# A nanobody against a bacterial putative pre-16S rRNA nuclease

Our target was a putative pre-16S rRNA nuclease from bacteria: MKVLSIDFGTKRVGLAISDPDQIFAFPYKVMERTTRDAMFSELLEIIENEKVGDIVIGLPLSLDGEDTLTTRQVRNFAASLERRVDLPIHLVDERLSSIAAEDELKEAGLWDRKRKKNLDSQAAKIILETWLARA

The starting nanobody, numbered sequentially along its chain, was: EVQLVESGGGVVQPGGSLRLSCAASGFTLSKELLYWYRQAAGIERELIASIYGGGRGLYVKSVKGRFTISRDNSENTMYLQMNSLRAEDTGLYYCATLPWLNVREPPVLHWGQGTLVTVSS

A model of the two together, with the target as the first chain:
């Protein structure tokens, strides 16, 4: 089954997905935030249609491991998703994922300041790669 | 019990190189998030590099291309190779590990003691 990764934000949600054998990670899409119910409805549709078996969420850790407002928002999102799906949810440190995603886009010649949306799904890809490398 | 011990710090001229080591005991490196942090005087500690499992190293912009995080599983040790050192790289360097993350609990980092790197002419 595939793994879905989520870079959760207040305005946009970046998504990436693995192949069924969980070897490769691909940017999937960027969801614009609308209502809470609409966001979860779209996530649940993706999970079902793509045959997702595991979910990975990027966690913006504080330096000392304490929750910030942003950390708490992501944990609240993860808890809400956990109540809606019967799937394992894993957290991965995302503090370096945006920097790595930007560098990858620049190296590929795809970086454009006007299209920062690509950054969110690329960051989700980095989060997913971090998880897949766990084995 | 998890233990992390850094070594390899010292005094070096600008443009020079150092290799920091972080020896781990009480766990294996293969299943941990591994980090290097640094702290200059009067500044908050900053995360500069991470590596997870068999994955690649991730870096902040100020060190990318100059620093390389790596590990040697046979020695249960991770390294930070620092090349092209600059005065602003001066500080205490810490290794840290995070054994796992979960939805309900805040992460608890395990820290080494730190090793001092001084870049001066």
């Amino acid at each position: 089954m595939k793994v879905l990764s989520i870079d959760f934000g207040t305005k946009r949600v970046g998504l990436a997905i693995s192949d069924p054998d969980q070897i490769f990670a691909f940017p999937y899409k960027v969801m614009e935030r609308t209502t809470r119910d609409a966001m979860f409805s779209e996530l649940l549709e993706i999970i079902e249609n793509e045959k997702v078996g595991d979910i990975v969420i990027g966690l913006p850790l504080s330096l000392d491991g304490e929750d910030t407002l942003t950390t708490r928002q992501v944990r609240n999102f993860a808890a809400s998703l956990e109540r809606r799906v019967d799937l394992p949810i894993h957290l991965v440190d995302e503090r370096l994922s945006s920097i790595a995603a930007e560098d990858e886009l620049k190296e590929a010649g795809l970086w454009d300041r006007k299209r920062k949306k690509n950054l969110d799904s690329q960051a989700a890809k980095i989060i997913l790669e971090t998880w897949l490398a766990r084995a | 019990e998890v233990q992390l011990v850094e070594s390899g710090g010292g005094v070096v001229q600008p443009g020079g190189s150092l290799r920091l080591s972080c020896a781990a005991s009480g766990f294996t490196l293969s299943k941990e998030l591994l980090y290097w942090y640094r702290q200059a005087a009067g500044i908050e500690r900053e995360l500069i590099a991470s590596i997870y499992g068999g994955g690649r190293g991730l870096y902040v912009k100020s060190v990318k291309g100059r620093f390389t995080i790596s590990r040697d599983n046979s020695e249960n040790t991770m390294y930070l190779q620092m090349n092209s050192l600059r005065a602003e790289d001066t500080g205490l360097y810490y290794c840290a590990t995070l054994p796992w993350l979960n939805v309900r609990e805040p992460p608890v980092l395990h820290w080494g003691q730190g090793t001092l790197v001084t870049v001066s002419s």

Every structure and outcome here was predicted by a model rather than measured.

## p.Tyr35Gly/p.Glu105Asp

With p.Tyr35Gly/p.Glu105Asp in place, the binder was predicted to underperform the starting design, our first baseline. In CDR1, Tyr35 had rested against target Asp93 and hydrogen-bonded to it; glycine did neither. In CDR3, Asp105 kept the backbone hydrogen bond to target Arg75, making the missing tyrosine the likelier cause.

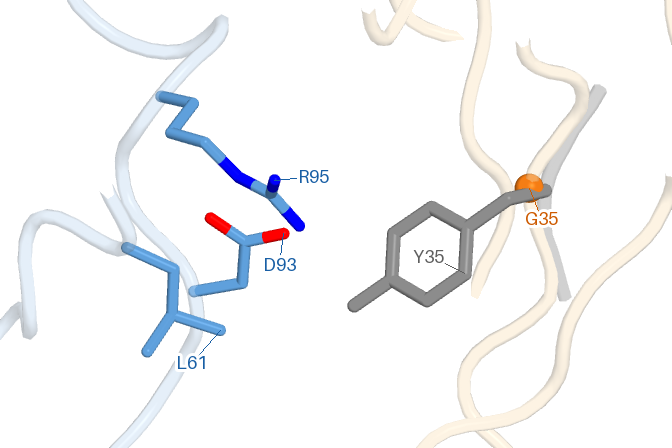
Here is p.Tyr35Gly near target Leu61, Asp93 and Arg95, with old side chains gray, new ones orange and target residues blue. Each close-up shows one of several predicted models, with close polar atoms joined by dashes; the description keeps to bonds found in a majority of the models.

## p.Asn102Thr

Against the target, p.Asn102Thr made for an essentially unchanged binder in the model, so the baseline stayed. This CDR3 position lost its backbone hydrogen bond to target Arg75, while binder Val103 gained contact with target Ala79, perhaps compensating.

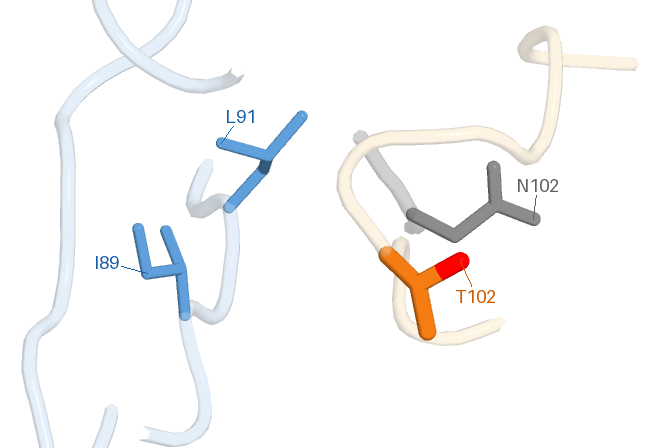
Here is p.Asn102Thr beside target Ile89 and Leu91.

## p.Gly53Phe/p.Pro106Glu

On this prediction, p.Gly53Phe/p.Pro106Glu would make binding far weaker. Gly53 in CDR2 had only grazed target Ala133, as had Pro106 in CDR3 with target Asp67 and Arg75. The candidate could not be placed reliably, so contacts offered no explanation.

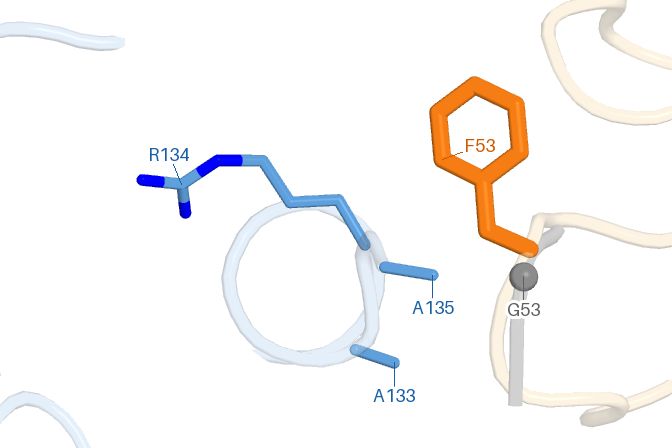
We see p.Gly53Phe with target Ala133, Arg134 and Ala135.

## p.Asn102Thr/p.Pro106Gln/p.Leu109Phe

The p.Asn102Thr/p.Pro106Gln/p.Leu109Phe variant was predicted to engage the target more strongly than the baseline did, and replaced it. Positions 102 and 106 kept their contacts. Further along CDR3, Leu109 had merely brushed target Leu63, whereas Phe109 lay against target Asp64 and Gly65. A flat ring plausibly suited the exposed backbone of that loop, though no candidate isolated this replacement.

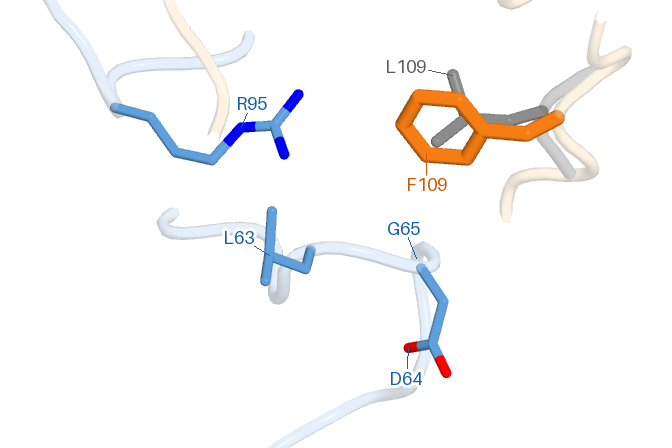
This is p.Leu109Phe with target Leu63, Asp64, Gly65 and Arg95.

## p.Glu105Asp/p.Pro107Ala

With p.Glu105Asp/p.Pro107Ala in place, the modelled binder outperformed the baseline, and both replacements were carried forward. Asp105 retained the backbone bond to target Arg75. Pro107 had touched target Gly65, and alanine reached target Leu61 too. Binder Trp100 gained contact with target Thr130, and binder Leu101 exchanged packing for a backbone bond with target Leu91. Together, the replacements may have let CDR3 settle differently.

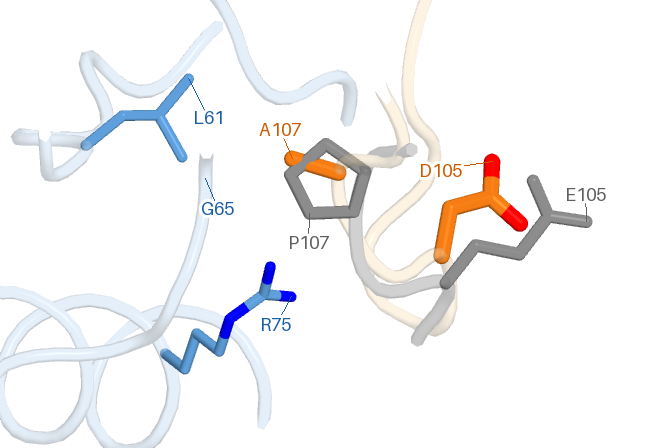
Here are p.Pro107Ala and p.Glu105Asp with target Leu61, Gly65 and Arg75.

## p.Tyr35Asn/p.Tyr52Leu/p.Gln106Leu

Against the target, p.Tyr35Asn/p.Tyr52Leu/p.Gln106Leu made for a far worse predicted binder. Tyr35 and CDR2's Tyr52 had both hydrogen-bonded to target Asp93, while Gln106 had made little contact. No trustworthy pose emerged, so the loss of Tyr35 was only a suspect.

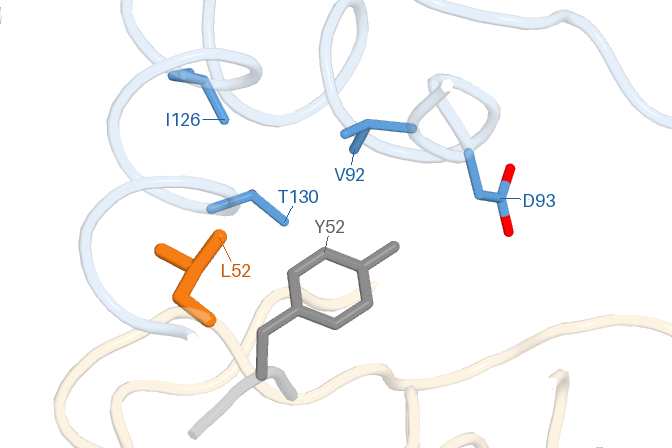
Laid onto the earlier design's pose, p.Tyr52Leu appears with target Val92, Asp93, Ile126 and Thr130.

## p.Trp100Thr/p.Thr102Met/p.Arg104Asn

On this prediction, p.Trp100Thr/p.Thr102Met/p.Arg104Asn would weaken binding greatly. In CDR3, Trp100 had spanned target Val92, Thr130, Trp131 and Arg134; of these, threonine reached only Trp131. Asn104 could not keep arginine's salt bridge to target Glu82. Met102 gained contact with target His90, apparently too little to repay the lost ring and charge.

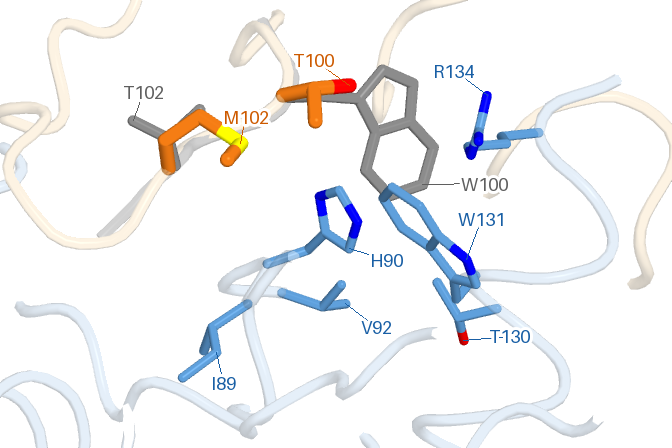
We see p.Trp100Thr and p.Thr102Met with target His90, Val92, Thr130, Trp131 and Arg134.

## p.Ala107Lys

The p.Ala107Lys variant engaged the target far less strongly in the model than the baseline did. Alanine had nestled against target Leu61 and Gly65, but lysine found no stable partner. Binder Val103 and Asp105 also lost their backbone bonds to target Arg75, suggesting that a long, positive side chain displaced the loop.

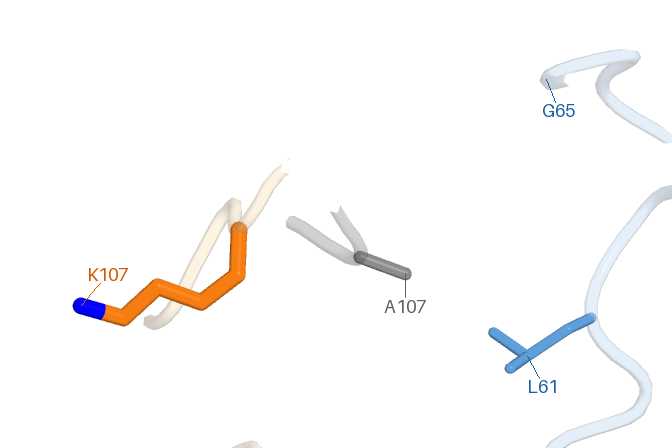
This is p.Ala107Lys beside target Leu61 and Gly65.

## p.Ser50Asn/p.Leu58Ile

With p.Ser50Asn/p.Leu58Ile in place, the binder roughly matched the baseline in prediction, and neither CDR2 replacement was kept. Asn50 met target Leu96 more fully than serine had, while Ile58 kept that same partner and traded target Ile126 for Ala100. Salt bridges from binder Arg56 and Lys61 disappeared, so gains and losses may have cancelled.

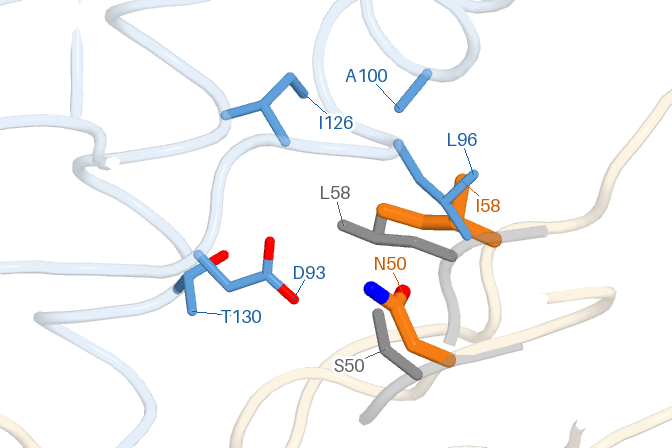
Here are p.Leu58Ile and p.Ser50Asn with target Leu96, Ala100 and Ile126.

## p.Leu101Ser

Against the target, p.Leu101Ser made for a much worse computed binder. The backbone bond to target Leu91 survived, yet binder Val103 and Asp105 lost theirs to target Arg75, and binder Ala107 left target Gly65. Leucine's hydrophobic bulk may have been holding CDR3 in shape.

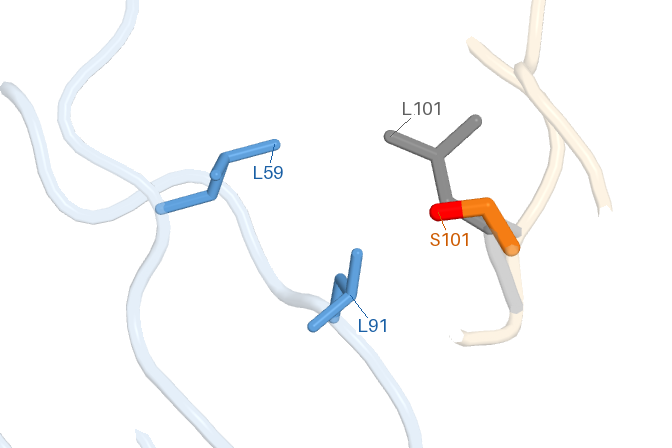
We see p.Leu101Ser near target Leu59 and Leu91.

## p.Tyr52Ala

On this prediction, p.Tyr52Ala would make binding stronger, and the candidate became the baseline. Alanine gave up tyrosine's hydrogen bond to the backbone of target Asp93, but kept contact with target Thr130 and added Ala133. Binder Gly53 also formed a backbone bond with target Ala133. The smaller side chain probably let CDR2 approach that helix more closely.

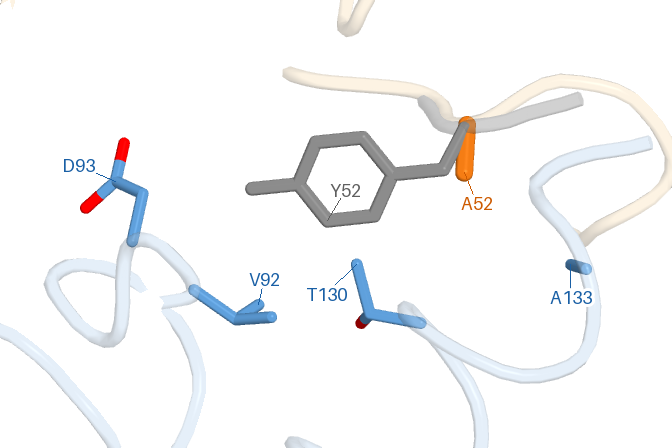
This is p.Tyr52Ala with target Val92, Asp93, Thr130 and Ala133.

## p.Gly53Ile/p.Phe109Val

The p.Gly53Ile/p.Phe109Val variant was predicted to engage the target far less strongly than the baseline did. It altered both the glycine bonded to target Ala133 and the ring lying on target Asp64 and Gly65. Either could have mattered, but there was no dependable pose to inspect.

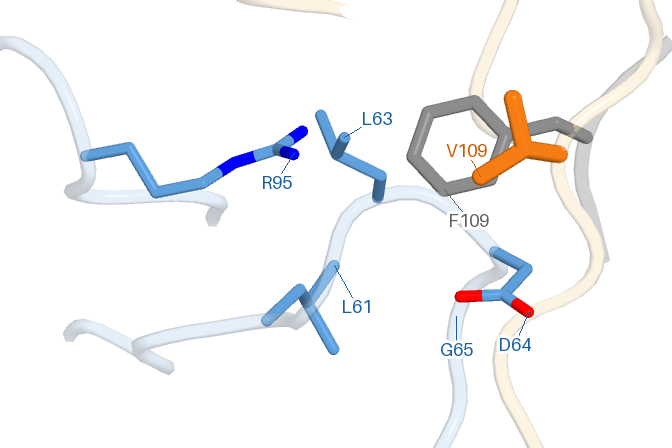
Here is p.Phe109Val with target Leu61, Asp64, Gly65 and Arg95.

## p.Phe109Asp

With p.Phe109Asp in place, the modelled binder fell far below the baseline. The ring's packing on target Asp64 and Gly65 gave way to a glancing contact with Asp64, whose negative charge may have repelled the new aspartate. Farther away, binder Ala52 and Gly53 lost their hold on target Ala133.

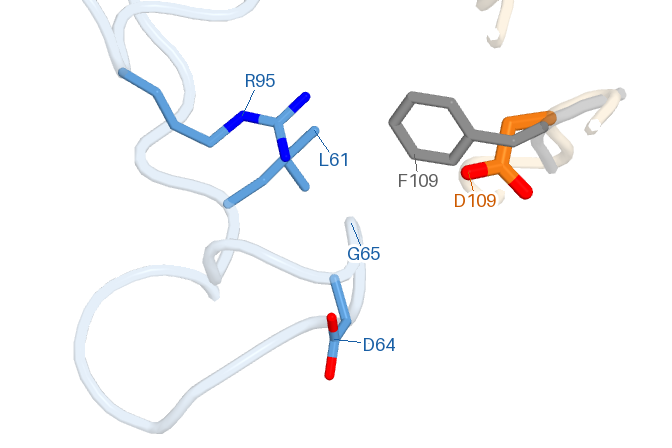
We see p.Phe109Asp with target Leu61, Asp64, Gly65 and Arg95.

## p.Ala107Arg/p.Phe109Tyr

Against the target, p.Ala107Arg/p.Phe109Tyr made for a far worse binder in the model. Arg107 added a salt bridge to target Asp67 and a hydrogen bond to target Gly65, while Tyr109 traded packing on target Asp64 for a hydrogen bond to target Arg95. However, Arg107 sat near the like-charged target Arg75, which lost its bond to binder Asp105. Repulsion or crowding may have outweighed the gains.

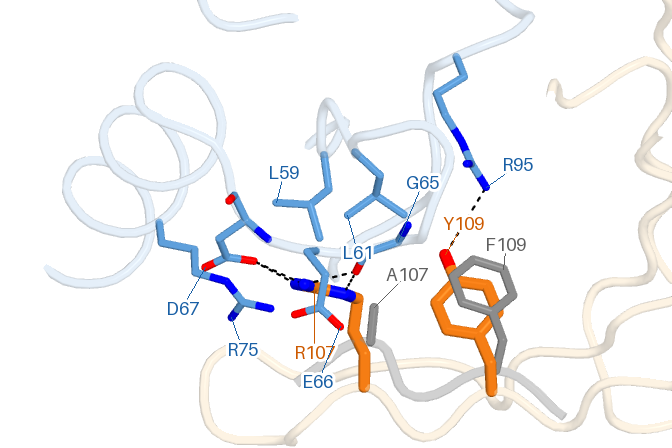
Here are p.Ala107Arg and p.Phe109Tyr with target Leu61, Gly65, Asp67, Arg75 and Arg95.

## p.Leu98Asp

On this prediction, p.Leu98Asp would make binding much weaker. Both side chains at this CDR3 position only skimmed target Leu61, so direct contacts explained little. Binder Ala52 and Gly53 lost their contacts with the target helix, hinting at an indirect effect of the new charge.

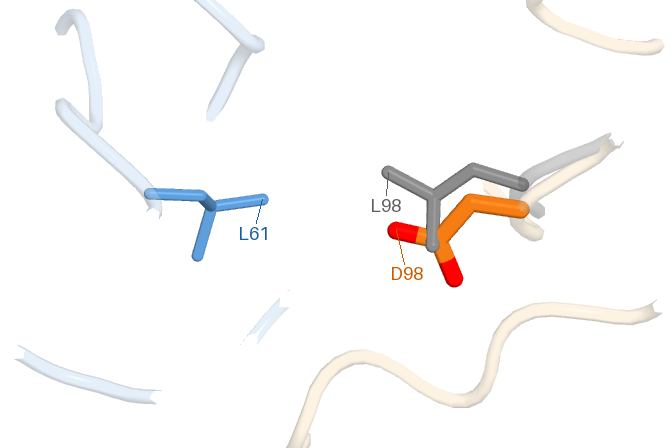
This is p.Leu98Asp near target Leu61.

## p.Tyr35Lys/p.Gly55Thr/p.Arg56Tyr

As modelled, the p.Tyr35Lys/p.Gly55Thr/p.Arg56Tyr variant engaged the target far less strongly than the baseline did. Lys35 replaced the hydrogen bond to target Asp93 with a salt bridge. In CDR2, Thr55 made no lasting contact, and Tyr56 exchanged a salt bridge with target Glu104 for contacts with target Glu129, Thr130 and Ala133. Binder Ala52 and Gly54 lost their grip on target Ala133, a possible cost that could not be assigned to one replacement.

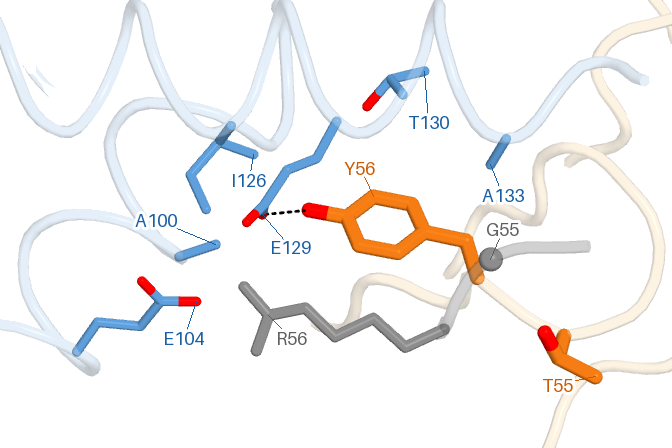
We see p.Arg56Tyr and p.Gly55Thr with target Glu104, Glu129, Thr130 and Ala133.

## p.Gly55Phe/p.Leu101Ala

With p.Gly55Phe/p.Leu101Ala in place, the binder was predicted to underperform the baseline by a wide margin. Where glycine had hardly touched, Phe55 covered target Ile126, Glu129, Thr130 and Ala133, but binder Ala52 and Gly53 came off that helix. Ala101 kept its backbone bond to target Leu91 and lost the packing. A displaced CDR2, a less supported CDR3, or both could have been responsible.

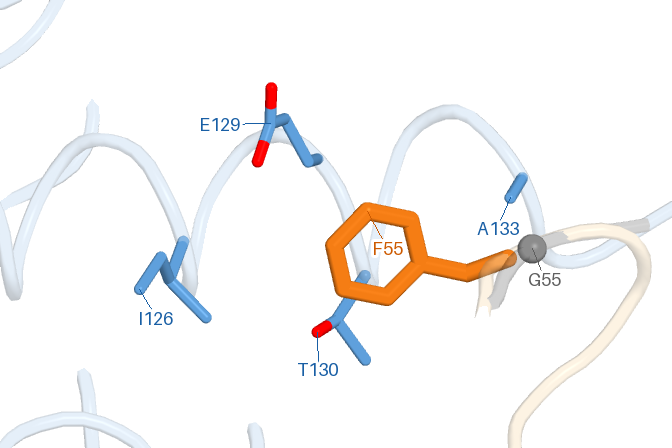
Here is p.Gly55Phe with target Ile126, Glu129, Thr130 and Ala133.

## p.Leu33Ser

Against the target, p.Leu33Ser made for a worse predicted binder. Leu33 in CDR1 had lightly touched target Asp93 and Thr130, and serine held no consistent contact. Binder Ala52 and Gly53 again lost their helix contacts, so leucine may have been supporting CDR2.

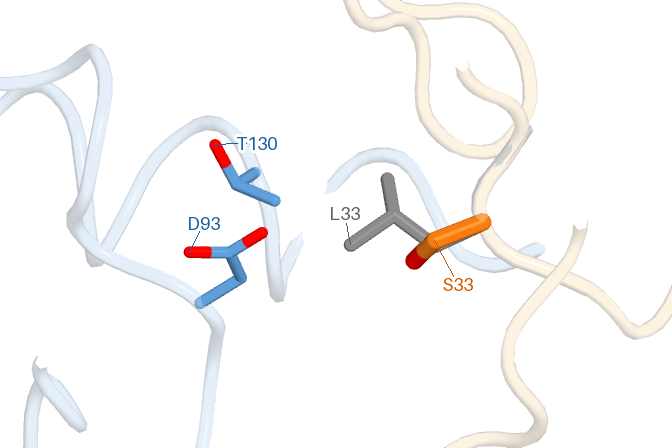
This is p.Leu33Ser near target Asp93 and Thr130.

## p.Tyr52Ala/p.Asn102Thr/p.Glu105Asp/p.Pro106Gln/p.Pro107Ala/p.Leu109Phe

The best design carried these replacements, had a confidently modelled interface and was predicted to bind far better than the start.

Its sequence was: EVQLVESGGGVVQPGGSLRLSCAASGFTLSKELLYWYRQAAGIERELIASIAGGGRGLYVKSVKGRFTISRDNSENTMYLQMNSLRAEDTGLYYCATLPWLTVRDQAVFHWGQGTLVTVSS

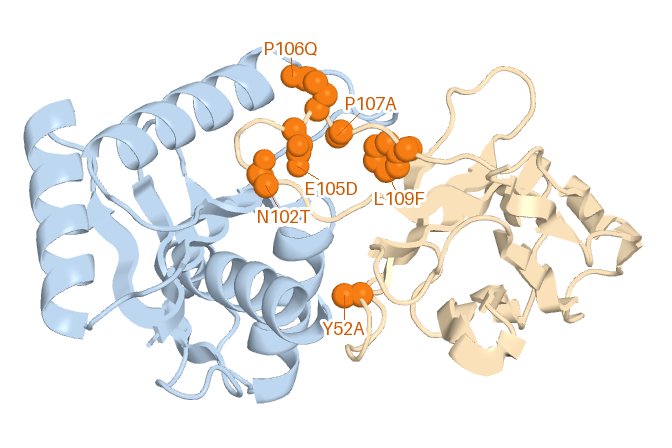
The whole final complex shows the target in pale blue, the binder in pale orange and the side chains that differ from the start as orange spheres.

So what did this target want? In CDR3, the predictions favored a broad aromatic at 100 against target Val92, Thr130, Trp131 and Arg134, leucine at 101 beside target Leu91, a small residue at 107 against target Leu61 and Gly65, and phenylalanine at 109 over target Asp64 and Gly65. The best design also kept Arg104 paired with target Glu82 and the Asp105 backbone bonded to target Arg75.

Elsewhere, they favored Tyr35 on target Asp93 and a compact CDR2, with alanine at 52 and glycines at 53 and 54 meeting target Ala133. Binder Leu47 and Leu58 covered target Leu96, while binder Arg45, Arg56, Lys61 and Lys64 paired with acidic target residues, though none of these leucines or charges was tested alone.

The predictions argued against long, positive side chains at 107, aspartate at 109, and small polar substitutes for the leucines at 33, 98 and 101. Bulk at 53 or 55 also fared poorly, though only tried alongside other replacements. Above all, they favored preserving the close backbone fit of the binder's loops over adding new side-chain contacts.